Interviewer: The target is the LpdD-like chaperone-like domain-containing protein from Methanosalsum.

Target sequence: MPSMIKRVGRAKLVLEWKNIGGDNVVVLRGGDEHIGATGFAYYDRSSDRVFTDVIKSPGHRETEIAYDGAKHISYVTKTTTVFIAGIHLDNITKSEIRDIVDISYQMIDDLAAILEERA

Starting nanobody sequence: QVKLEESGGGLVQAGGSLRLSCAASGSTSRIYKTGWFRQAPGKEREFVADILWNFPITYYADSVKGRFTIYRDNYKNTVYLQMNSLKPEDTAVYYCNAFISTINTNYWGQGTQVTVSS

Modelled complex:
């Protein structure tokens, strides 16, 4: 699977993606990895809208990341996207959370640009 | 390339308000985040606030939380900084910044002066 890797302090973040019939499956993982949240987004051509929902385990930040990631990629590519997020670090600090969230959104934005150019 | 143009600075009494504007032009679709820094005479440039270009995520320096609000106009390539309850220590040149992550590059405006009198 194509991937993008960024190091954020003691964390290693990996964003992987796969094209399935023109649609996207995207996984953002790091640390003691798990499935924390899964976002699903569908682009409706008749309304030019993206319909997005998320299913979560406990983990507020991963829920927002999965929702926003699925929505943005689907809108930019005009496709369906599944976005899986799972990042866990023991004794995570507020500073580490901020940095991980920033780099996660940066990786999503970079991926959206890559996929837009290929569309 | 991205060009940034600040406006809205000026002289205001303590407790007053100002709204700064930063108009972006050029390759604006590649901007990851925009924000504001400030530099008072004899001090280092310090972070004030930023906002992601494509996501509803903002961040603020502790010194301005609850007083300043950053937001983006959906119809313009413009970011705003609403500064309320201004204090003399907010006196500085305020700089707009834009960061493009794919090329690891920051762009800066020329700055706008904010002066808060007691």
């Amino acid at each position: 699977m194509p991937s993008m890797i960024k190091r954020v302090g003691r964390a290693k973040l990996v964003l992987e993606w796969k094209n399935i019939g023109g649609d996207n499956v995207v996984v953002l993982r790091g640390g003691d990895e798990h499935i924390g949240a899964t976002g699903f987004a569908y682009y409706d051509r008749s309304s030019d809208r993206v319909f997005t929902d998320v299913i979560k385990s406990p983990g507020h930040r991963e829920t927002e990341i999965a929702y926003d990631g699925a929505k943005h990629i689907s809108y930019v590519t005009k496709t369906t996207t599944v976005f899986i997020a799972g990042i866990h670090l023991d004794n995570i600090t507020k500073s580490e959370i901020r940095d991980i969230v920033d780099i996660s959104y940066q990786m999503i934005d970079d991926l959206a640009a890559i996929l837009e150019e290929r569309a | 390339q991205v060009k940034l143009e600040e406006s809205g600075g000026g002289l205001v009494q303590a407790g007053g308000s100002l709204r700064l504007s930063c108009a972006a032009s050029g390759s604006t679709s590649r901007i990851y985040k925009t924000g504001w820094f400030r530099q008072a005479p004899g001090k280092e440039r310090e972070f004030v606030a930023d906002i992601l270009w494509n996501f509803p995520i903002t961040y603020y320096a502790d010194s301005v939380k609850g007083r300043f609000t950053i937001y983006r106009d959906n119809y313009k390539n413009t970011v705003y900084l609403q500064m309320n309850s201004l204090k003399p220590e907010d006196t500085a040149v305020y700089y707009c910044n834009a960061f493009i992550s794919t090329i690891n590059t920051n762009y800066w405006g020329q700055g706008t002066q904010v002066t808060v009198s007691s």

Designer: All structures and outcomes here are computed predictions, and none has been tested experimentally.

Interviewer: Numbering sequentially along each chain, the first step is T102S in the nanobody's CDR3. What happens?

Designer: Predicted affinity is essentially unchanged, so the starting design stays the baseline. Thr102 packs against the target's Asp110, while serine, a methyl group smaller, only grazes it. The binder's Tyr59 also loses its hydrogen bond to the target's Arg98. Neither contact seems to count for much.

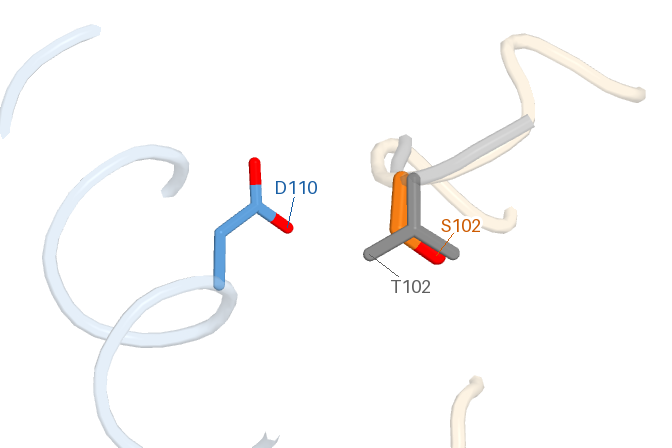
T102S beside the target's Asp110, with the old side chain gray, the new one orange and the target's residues blue. The close-ups each come from a single predicted structure, whose polar contacts are dashed; the text goes by what most predictions agree on, which may be fewer bonds.

Interviewer: What about K33R, in CDR1?

Designer: That is a predicted loss. Lysine and arginine both form a salt bridge with the target's Asp102. The binder's Tyr59 again loses its hydrogen bond, but that carried no apparent cost before, so the contacts don't explain this result.

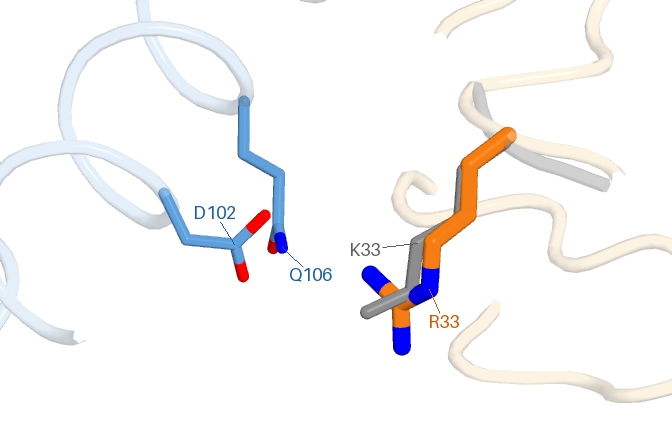
K33R with the target's Asp102 and Gln106.

Interviewer: And S101Y, in CDR3?

Designer: The calculation disfavors it. Ser101 rests against the target's Gln106 and hydrogen-bonds to Asp110. Tyrosine keeps both interactions, adding packing with Asp110 and a hydrogen bond to the Gln106 backbone. The ring may be awkward to accommodate, though the contacts themselves show no reason for the loss.

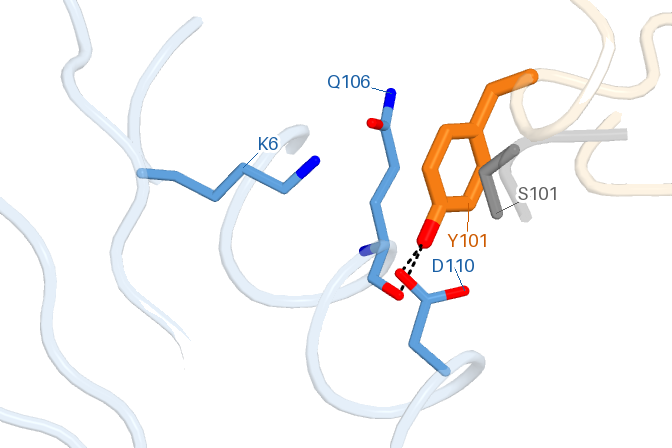
S101Y with the target's Lys6, Gln106 and Asp110.

Interviewer: How does Y59R fare in CDR2?

Designer: It makes little predicted difference and isn't kept. Tyr59 lies against the target's Arg98 and hydrogen-bonds to it, whereas arginine just brings another positive charge close. That would ordinarily be repulsive, so I infer that this position contributes little.

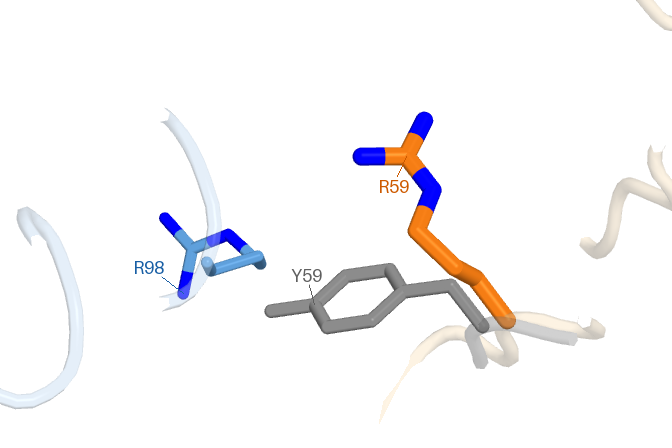
Y59R near the target's Arg98.

Interviewer: Back in CDR3, what does T102I do?

Designer: Predicted affinity increases, and this becomes the baseline. Like threonine, isoleucine packs against the target's Asp110, but its backbone now hydrogen-bonds to that residue too. Next door, the binder's Ser101 gains a hydrogen bond to the target's Gln106. The larger, nonpolar side chain may seat the loop better against the helix.

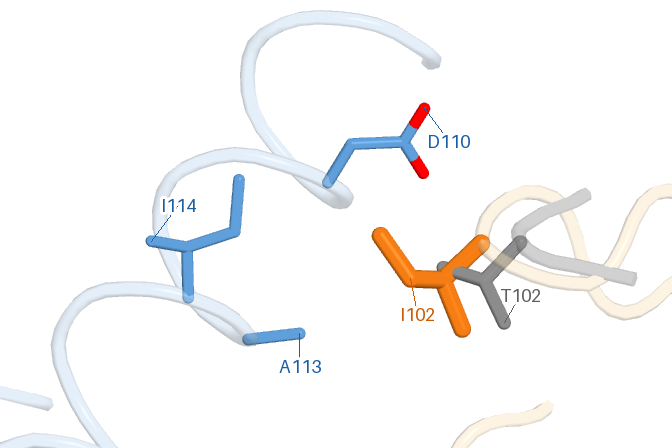
T102I with the target's Asp110, Ala113 and Ile114.

Interviewer: With Ile102 in place, what comes of S101D?

Designer: A large predicted loss. Serine hydrogen-bonds to the target's Gln106 and Asp110, while aspartate keeps only a glancing contact with Gln106. The whole binder shifts. Its Tyr32 gives up the target's Asp102 and Tyr105 and bonds to Asp110 instead, and its Lys33 ends up near the target's like-charged Arg98. Repulsion between the new carboxylate and Asp110 is a plausible cause.

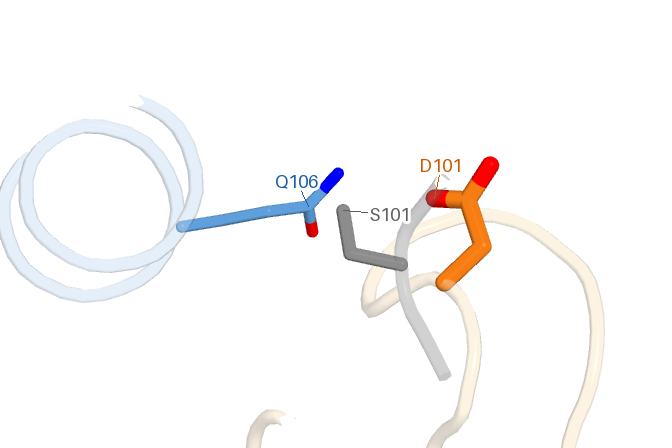
S101D with the target's Gln106, the old binder laid onto the new pose.

Interviewer: What is the result of K33L in CDR1?

Designer: Predicted affinity decreases sharply. Leucine cannot make lysine's salt bridge with the target's Asp102, and no reliable binding pose emerges. The charge probably matters, although the arginine result suggests that charge alone is not enough.

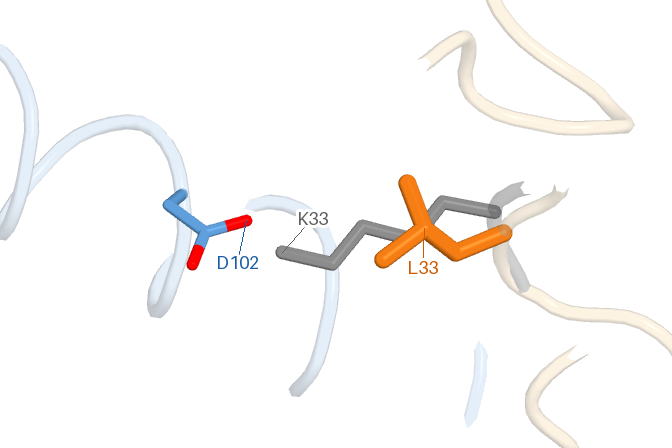
K33L with the target's Asp102.

Interviewer: One position over, how about Y32W?

Designer: It is strongly disfavored by the calculation. Tyr32 hydrogen-bonds to the target's Asp102 and to the backbone of both Asp102 and Gln106, while packing against Tyr105, Gln106 and Asp109. With tryptophan, the binder can't be placed with confidence. That side chain is bulkier and has no hydroxyl, so it probably cannot reproduce the arrangement.

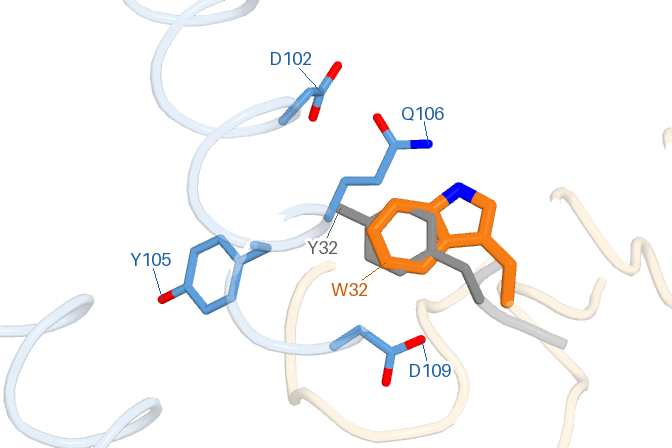
Y32W with the target's Asp102, Tyr105, Gln106 and Asp109.

Interviewer: The next mutation is I102H, in CDR3.

Designer: That gives a predicted loss. Histidine hardly reaches the target's Asp110, so isoleucine's packing and backbone hydrogen bond are gone, as is the bond from the binder's Ser101 to the target's Gln106. A flat, polar ring seems to seat this loop less well than a branched hydrocarbon.

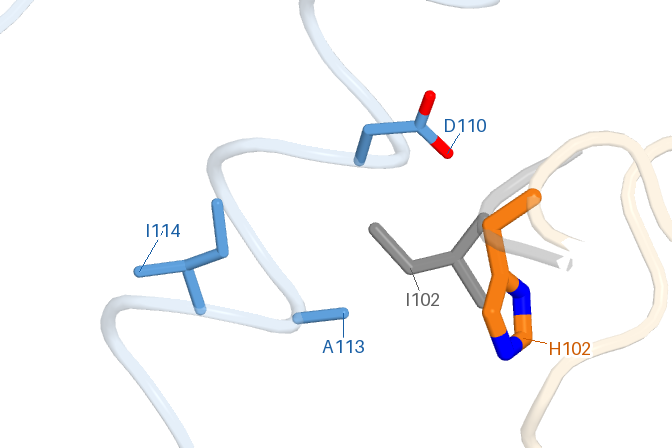
I102H with the target's Asp110, Ala113 and Ile114.

Interviewer: What happens with Y32G?

Designer: Predicted affinity decreases steeply. Glycine has no side chain, so tyrosine's hydrogen bonds and packing along the helix give way to a faint contact with the target's Asp109. It may also make CDR1 more flexible.

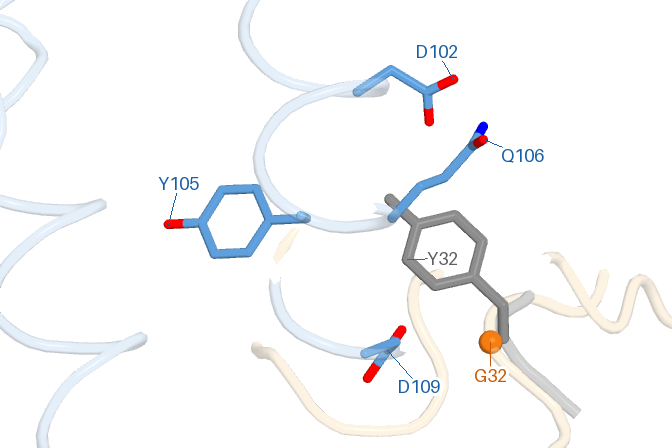
Y32G with the target's Asp102, Tyr105, Gln106 and Asp109.

Interviewer: And Y32D?

Designer: The predicted loss is large, and the pose becomes uncertain. Aspartate is too short to stand in for tyrosine, and it would bring a negative charge near the target's Asp102 and Asp109. Both could contribute.

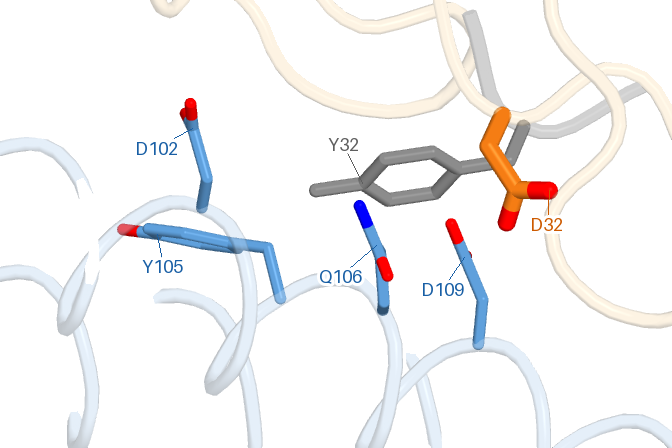
Y32D with the target's Asp102, Tyr105, Gln106 and Asp109.

Interviewer: What about the opposite charge, Y32K?

Designer: The calculation heavily disfavors that too, and finds no dependable pose. Lysine might seem suited to the target's nearby aspartates, but a flexible chain offers neither tyrosine's flat packing surface nor its rigidly placed hydroxyl. Complementary charge apparently cannot replace that fit.

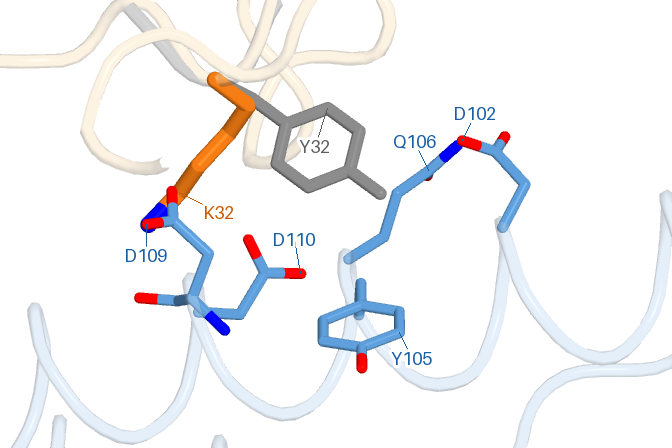
Y32K laid onto the earlier design's pose, with the target's Asp102, Tyr105, Gln106, Asp109 and Asp110.

Interviewer: Moving to CDR2, what does L52F do?

Designer: It brings a large predicted loss. Leu52 packs against the target's Tyr105, whereas phenylalanine only brushes Tyr105 and Asp102. The rigid ring seems to give up leucine's fit without gaining anything in exchange.

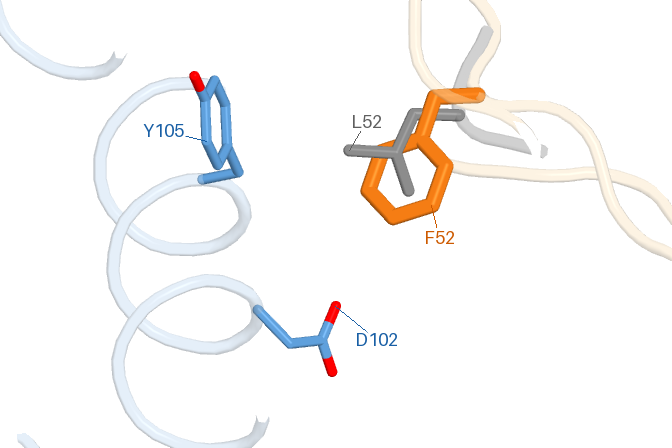
L52F with the target's Asp102 and Tyr105.

Interviewer: In the same loop, how does N54R come out?

Designer: As a predicted gain, so the baseline now carries T102I/N54R. Asn54 lies against the target's His72 and hydrogen-bonds to Asp109. Arginine keeps the His72 contact and turns the Asp109 interaction into a salt bridge. The likely benefit is added charge pairing on an acidic helix with the existing packing preserved.

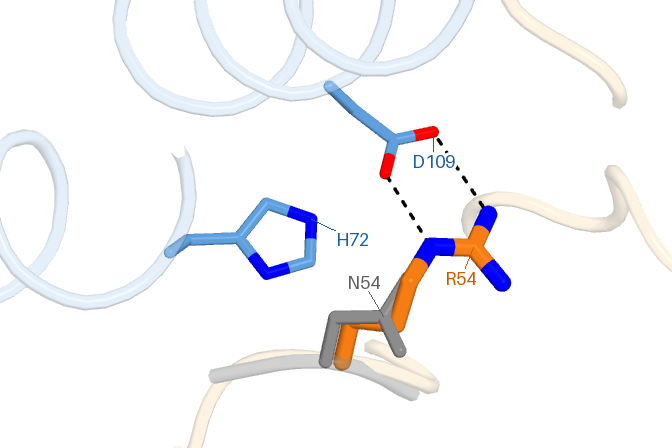
N54R with the target's His72 and Asp109.

Interviewer: On that baseline, what is the effect of Y32N?

Designer: Predicted affinity decreases substantially. Asparagine packs against the target's Gln106 and hydrogen-bonds to Asp109, but loses tyrosine's original hydrogen bonds and its contact with Tyr105. Elsewhere, the binder's Arg30 switches its salt bridge from the target's Glu116 to Glu117, and Ile102 loses its backbone bond to the target's Asp110. This suggests that Tyr32 also helps position other parts of the binder.

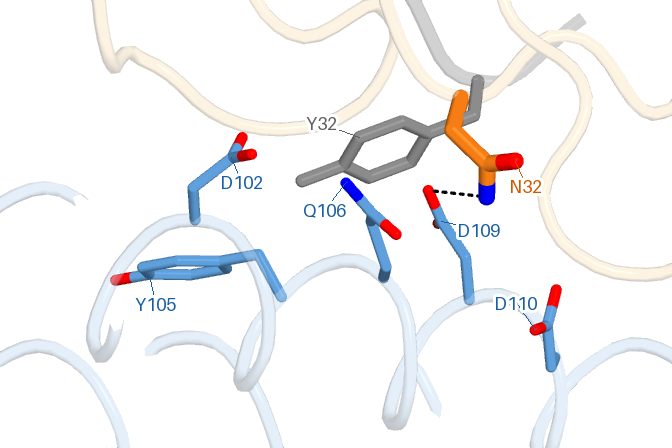
Y32N with the target's Asp102, Tyr105, Gln106, Asp109 and Asp110.

Interviewer: What about I102L in CDR3?

Designer: The prediction is about level, so isoleucine stays. Leucine keeps both the packing and the backbone hydrogen bond with the target's Asp110, and the binder's Phe55 picks up a contact with the target's Asp109. Either branched hydrocarbon appears to serve.

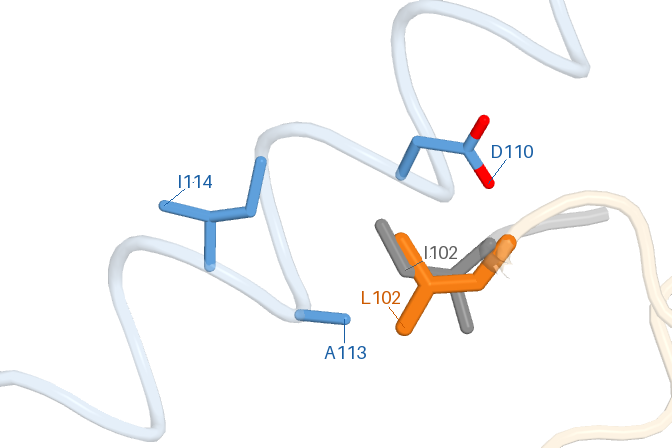
I102L with the target's Asp110, Ala113 and Ile114.

Interviewer: And L52Y in CDR2?

Designer: Predicted affinity holds roughly steady, and the baseline keeps leucine. Tyrosine trades the packing against the target's Tyr105 for a hydrogen bond to Asp102. Phenylalanine lacks the hydroxyl for that bond, which may explain why two such similar rings fare so differently.

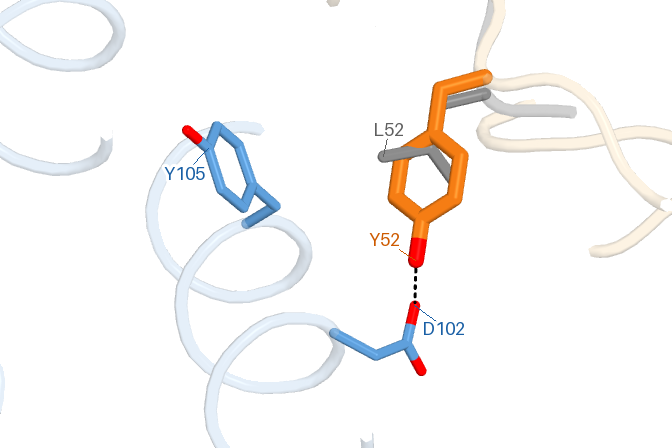
L52Y with the target's Asp102 and Tyr105.

Interviewer: What does Y32W do now that the binder has Arg54?

Designer: Once more it is a large predicted loss, with no trustworthy pose. The added salt bridge in CDR2 apparently cannot make up for losing tyrosine's hydrogen bonds and packing along the target's helix.

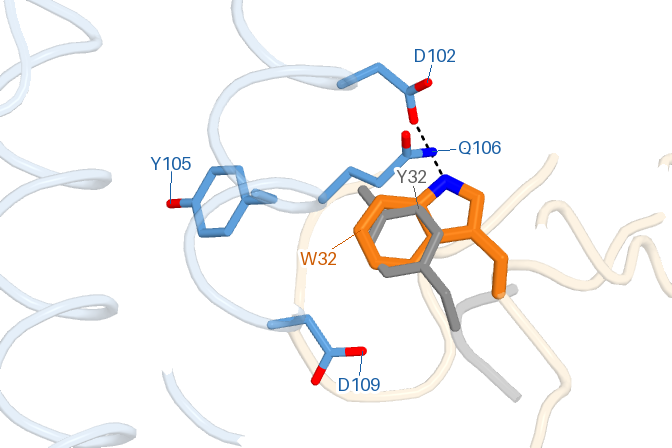
Y32W in the Arg54 design, with the target's Asp102, Tyr105, Gln106 and Asp109.

Interviewer: Which design comes out best overall?

Designer: The one carrying T102I/N54R. Its predicted affinity is far above that of the starting nanobody, and its interface is modelled with confidence.

Final sequence: QVKLEESGGGLVQAGGSLRLSCAASGSTSRIYKTGWFRQAPGKEREFVADILWRFPITYYADSVKGRFTIYRDNYKNTVYLQMNSLKPEDTAVYYCNAFISIINTNYWGQGTQVTVSS

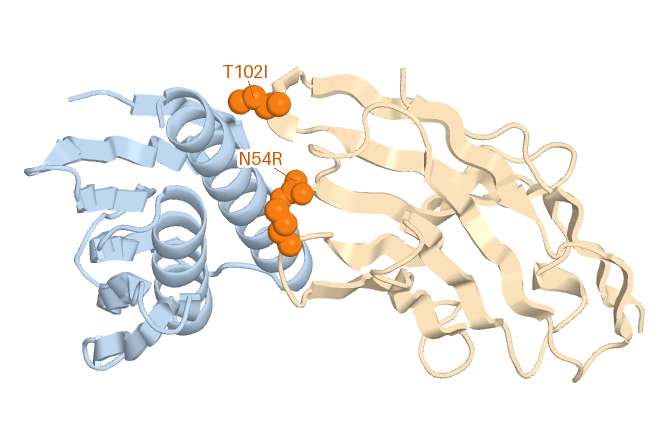
The final complex, with the target pale blue, the binder pale orange and the side chains that differ from the start as orange spheres.

Interviewer: So what does this target want from a binder?

Designer: The predictions favor a close fit along its acidic helix, around Asp102, Tyr105, Gln106, Asp109 and Asp110. In the binder's CDR1, that means tyrosine at 32, combining ring packing with hydrogen bonds, and lysine at 33 to pair with the target's Asp102. In CDR2, arginine is favored at 54, reaching the target's Asp109 while resting on His72. Position 52 takes leucine for packing or tyrosine for a hydrogen bond. In CDR3, the preference is for small, polar serine at 101 and isoleucine or leucine at 102.

The binder's Arg30 also forms salt bridges with the target's Asp109 and Glu116. Its Phe55 packs against the target's Asp68, His72, Tyr105 and Ile108, and its Ile57 against Tyr105. These three are never mutated, so their preferences remain open, while position 59 appears tolerant.

The calculation argues against every tested replacement of the binder's Tyr32 or Lys33, against aspartate or tyrosine at 101, against phenylalanine at 52 and against histidine at 102. Positive charge is favored where it finds a partner and preserves the fit, but the target's acidity alone is a poor guide to where it belongs.